Designing a minibinder against a Geothrix YHS domain protein

The target was a YHS domain-containing (seleno)protein from Geothrix.

Target sequence: MSRKIPTILFALGLITTGLLAHTATAMTPSARTMNLLGPNVGVEGYDPVSYWSEGGSKPMQGTIKLTYNHAGVNYRFVNEKNLETFKMSPERFLPQYGGYCAWAIGAINQRVDVNPNHYVIRDGKLYLFFSDANIVTHDFWKKDTVALIEKGDAAYGKLLAE

Starting binder: DDDDEDEDERRKRRRRENIQAVVKQMKSIVKRAKRRGEELTVEELIDEVDDDILDKLIQEEEDYEYAYAIAKILLKVIKQ

All structures and binding outcomes here were predicted computationally, and none was measured.

The first design changed I to Y at binder position 70, in helix 4, and was predicted to diminish binding sharply. Isoleucine had rested against the target's W103 and I108. With tyrosine, the binder could not be placed reliably, so the new contacts were unknown. The larger, polar-tipped ring may not have fitted this hydrophobic spot. The starting binder remained the parent sequence.

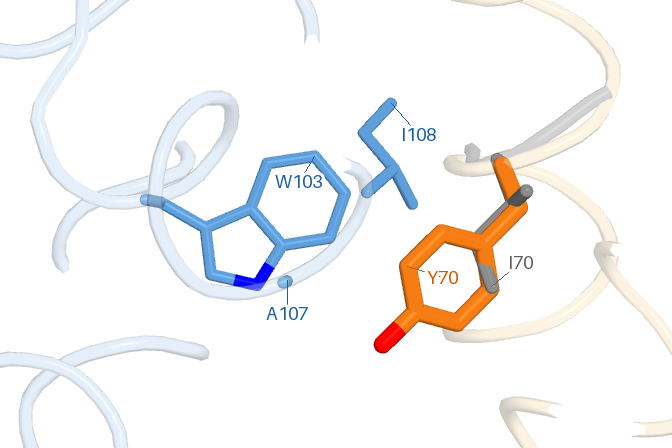
I to Y at position 70 near target W103, A107 and I108, with the old side chain gray, the new one orange and target residues blue. In every panel, a dashed line is a polar contact in that particular model; the discussion ignores those that don't recur across predictions.

Changing K to L at position 27, in helix 1, was predicted to diminish binding. Lysine had hydrogen-bonded to the backbone of target I108 and lain against target Q110. Leucine only grazed Q110, and its side chain has no hydrogen-bond donor, which probably explained the loss. Lysine stayed.

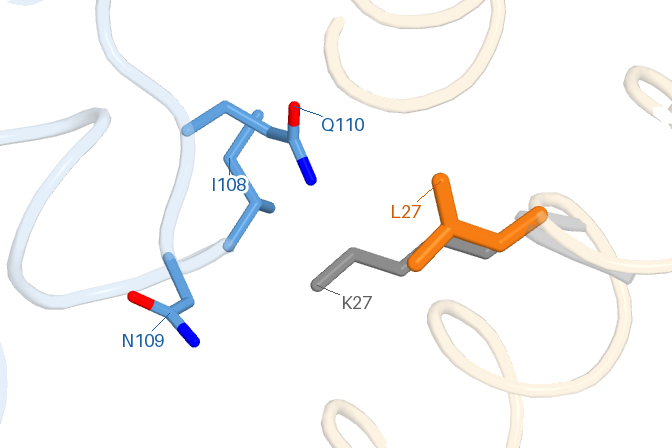
K to L at position 27, with target I108, N109 and Q110.

A to M at position 69, in helix 4, greatly diminished predicted binding. Alanine had nestled against target I135 and F140. Methionine kept those contacts and reached target W103, but binder K72 lost touch with I135. The longer side chain may have crowded a close-fitting surface, and it was not kept.

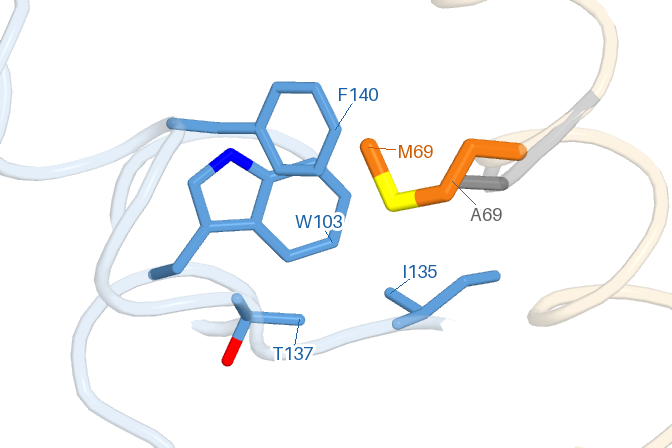
A to M at position 69, with target W103, I135, T137 and F140.

Next came Y to H at position 66, in helix 4, which was predicted to diminish binding. Tyrosine had leaned on target W103 and F140 and hydrogen-bonded to W103. The smaller, more polar histidine met only F140, suggesting that reaching both aromatic rings mattered. The parent sequence stood.

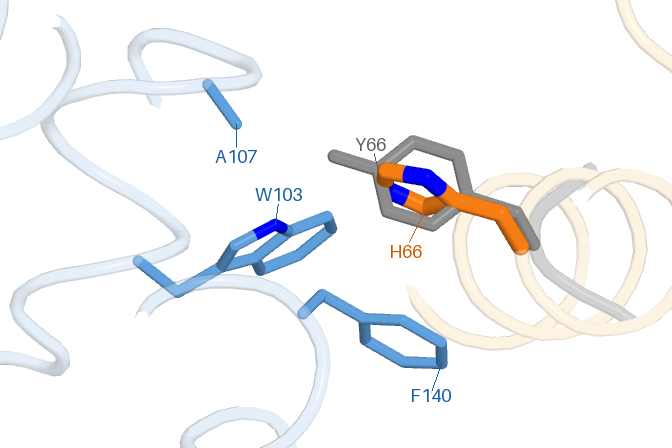
Y to H at position 66, with target W103, A107 and F140.

With L to N at position 74, also in helix 4, predicted binding fell steeply. Leucine had covered target I108 and Q110, whereas asparagine offered only a hydrogen bond to Q110. Binder K27 also lost its bond to target I108, binder E62 its salt bridge to target K143, and binder I70 its contact with target W103. A polar group here seemed to unsettle the wider interface, and leucine was retained.

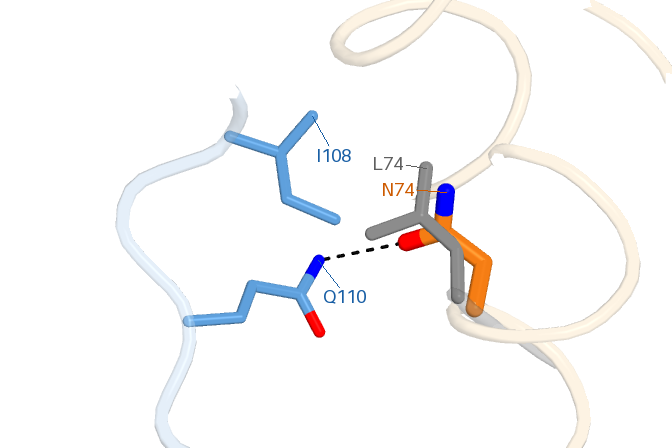
L to N at position 74, with target I108 and Q110.

R to A at position 16, in helix 1, left predicted binding about the same. Arginine had lain against target D144 and A147, forming a salt bridge with D144, while alanine merely brushed target K151. The bridge apparently added little, as is common for ion pairs exposed to water. The parent sequence kept arginine.

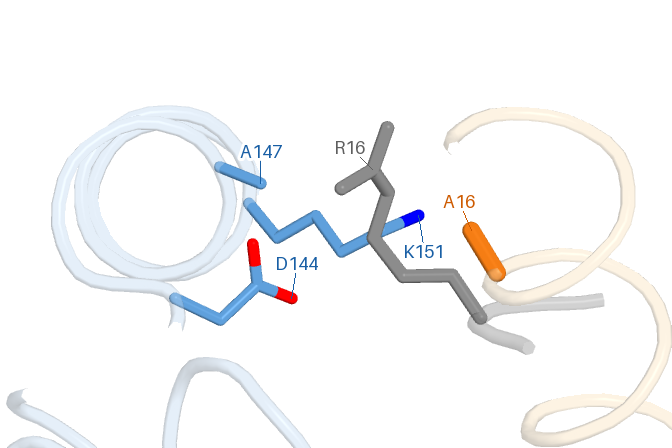
R to A at position 16, with target D144, A147 and K151.

Changing I to L at position 73, in helix 4, was predicted to boost binding. Isoleucine had sat among target W103, I108, V112 and F130. Leucine kept all but I108, while binder Y68 picked up target I135 and binder K27 slipped off target Q110. Leucine branches farther from the backbone and suits helices better, so it may have settled more comfortably into this hydrophobic patch. This design became the parent sequence.

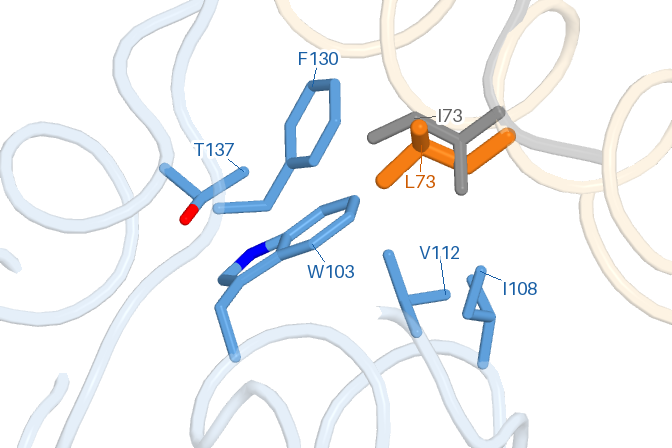
I to L at position 73, with target W103, I108, V112, F130 and T137.

Y to F at position 68, in helix 4, diminished predicted binding. The change removed only a hydroxyl group, and both rings rested on target I135, so the contacts did not explain the result. Tyrosine stayed.

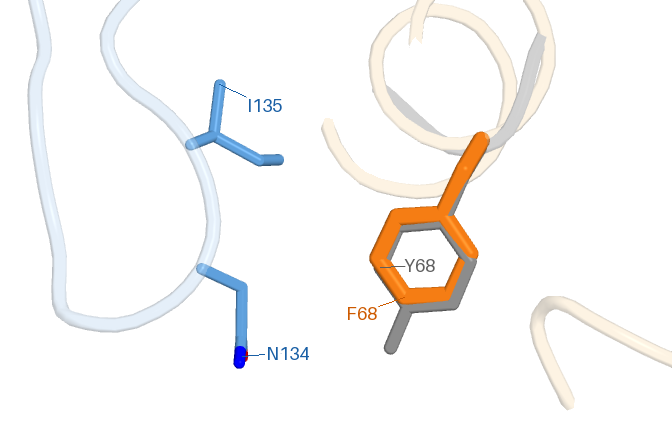
Y to F at position 68, with target N134 and I135.

A design with K to Y at position 72, in helix 4, was predicted to boost binding. Lysine had formed a salt bridge with target D132 and touched target I135. Tyrosine spread across target F130, D132, N134 and I135, hydrogen-bonding to D132 and N134. An uncharged side chain with more nonpolar surface may have suited this patch better. Elsewhere, binder K12 reached target D144, while binder Y66 lost its hydrogen bond to target W103 and binder I70 drew away from that ring. The change was carried forward.

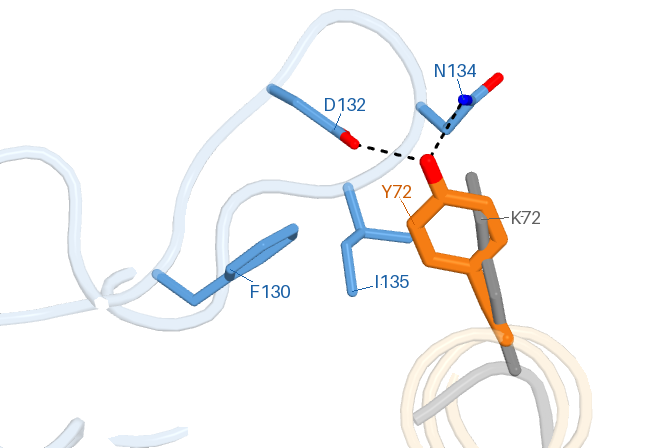
K to Y at position 72, with target F130, D132, N134 and I135.

Two helix 4 changes, E to D at position 65 and Y to E at position 72, were together predicted to diminish binding greatly. Position 65 touched target F140 before and after. Glutamate at 72 kept only target I135 as a packing partner, lost tyrosine's hydrogen bonds and put a negative charge beside target D132. Repulsion was a plausible cause, though neither change was tried alone. Both were dropped.

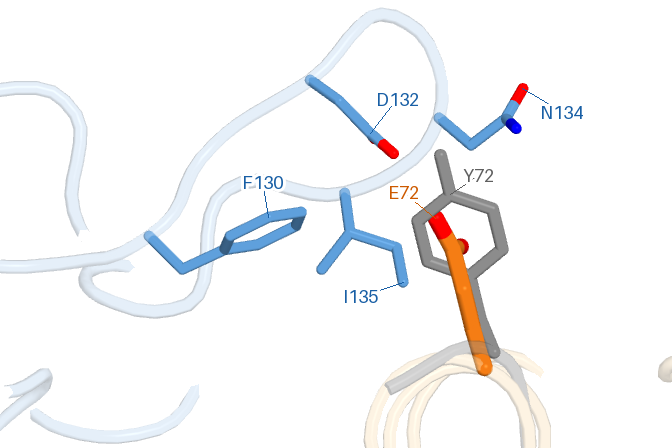
Y to E at position 72, with target F130, D132, N134 and I135.

I to V at position 78, in the binder's terminal loop, made little difference to predicted binding. Isoleucine had made no consistent contact with the target. Valine met target Q110, and binder V77 settled against target V112, without evident benefit. The parent sequence was unchanged.

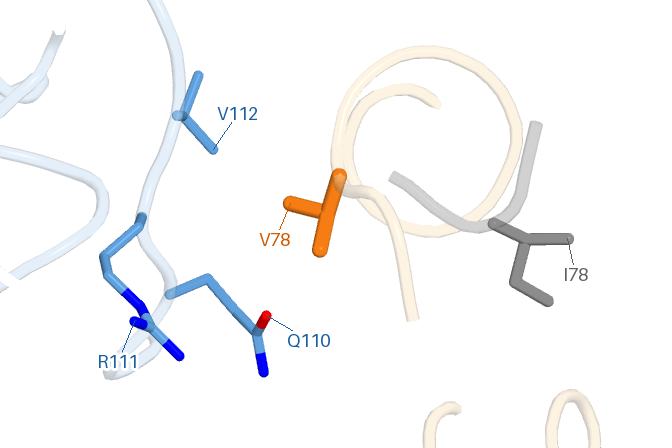
I to V at position 78, with the old binder laid onto the new pose beside target Q110, R111 and V112.

Pairing Y to V at position 72 with V to H at loop position 77 was predicted to boost binding. Valine at 72 gave up tyrosine's hydrogen bonds and touched only target I135. At 77, where valine had just skimmed target V112, histidine lay against target F130, which position 72 had vacated. Binder L73 shifted from target I135 to V112, and binder K79 gained a hydrogen bond to the backbone of target L36 and a contact with target Y100. A better-seated loop may have contributed, but the credit could not be split between the changes. Both entered the parent sequence.

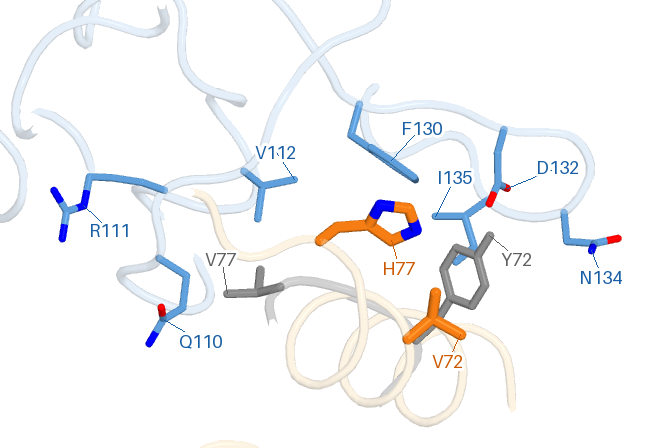
Y to V at position 72 and V to H at position 77, with target Q110, R111, V112, F130, D132, N134 and I135.

Predicted binding diminished with Y to D at position 66. Like histidine earlier, aspartate kept target F140 but lost target W103. The parent sequence already lacked the hydrogen bond to W103, so tyrosine's broad ring was probably what counted. It was kept.

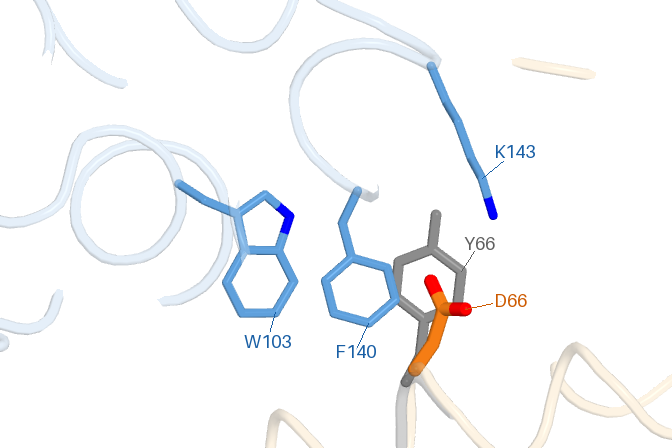
Y to D at position 66, with target W103, F140 and K143.

V to N at position 23, in helix 1, combined with Y to L at position 68, left predicted binding essentially level. Asparagine preserved valine's contact with target I108 and added a hydrogen bond to its backbone, while leucine nearly lost tyrosine's hold on target I135. The effects may have cancelled, or both may have been small. Neither change was adopted.

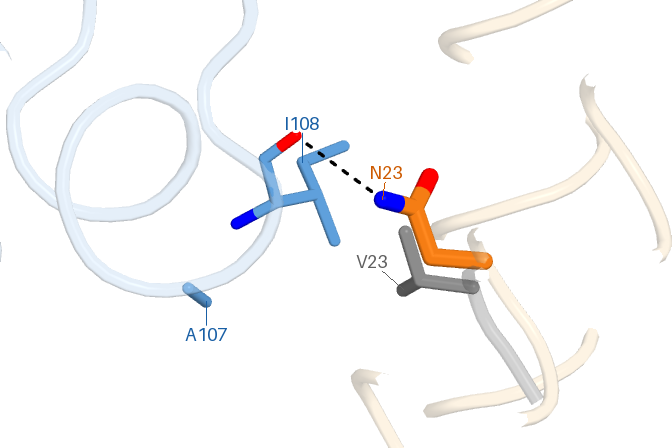
V to N at position 23, with target A107 and I108.

R to F at position 16 was predicted to diminish binding. Phenylalanine left target D144 and lay along target A147, L148 and K151. Binder R15 took over the salt bridge to D144 as binder K12 moved away from it. Since alanine had been tolerated, the bulky ring was a likelier cause than the missing arginine. The change was discarded.

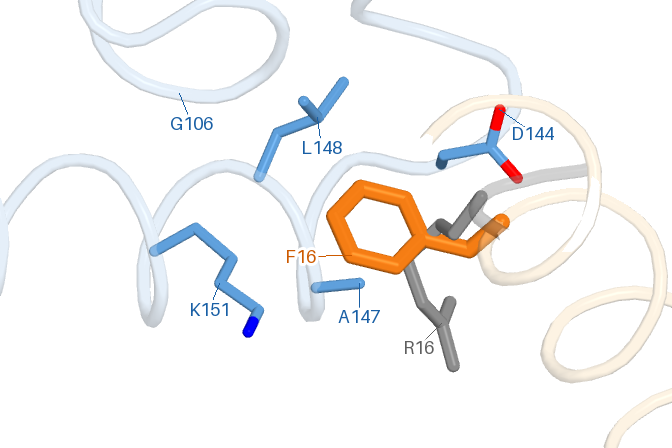
R to F at position 16, with target G106, D144, A147, L148 and K151.

The best design overall carried K to V at position 72, I to L at position 73 and V to H at position 77. It had a confidently modelled interface and was predicted to bind far better than the starting binder.

Final binder: DDDDEDEDERRKRRRRENIQAVVKQMKSIVKRAKRRGEELTVEELIDEVDDDILDKLIQEEEDYEYAYAIAVLLLKHIKQ

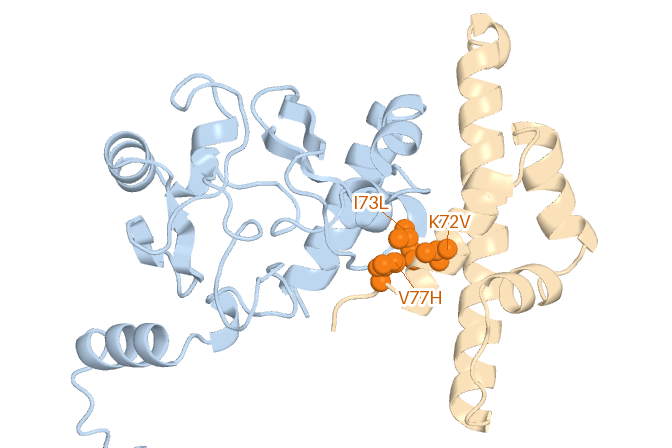
The final complex, with the target pale blue, the binder pale orange and side chains that differ from the start as orange spheres.

The predictions favored a close hydrophobic fit between binder helix 4 and target W103, I108, V112, F130, I135 and F140. On the binder, that meant tyrosine at 66 and 68, a small alanine at 69, isoleucine at 70, and leucine at 73 and 74. Position 72 did best uncharged, as tyrosine or as valine paired with histidine at 77. Lysine at 27 supplied a hydrogen bond to the backbone of target I108, and lysine at 79 joined the terminal loop to the target in the final model, though it was never varied.

The predictions disfavored bulky replacements at binder positions 16, 69 and 70, smaller polar residues at 66 and 74, leucine at 27, phenylalanine at 68 and probably a negative charge near target D132. The salt bridge from position 16 appeared dispensable, and added contacts alone did not reliably boost predicted binding.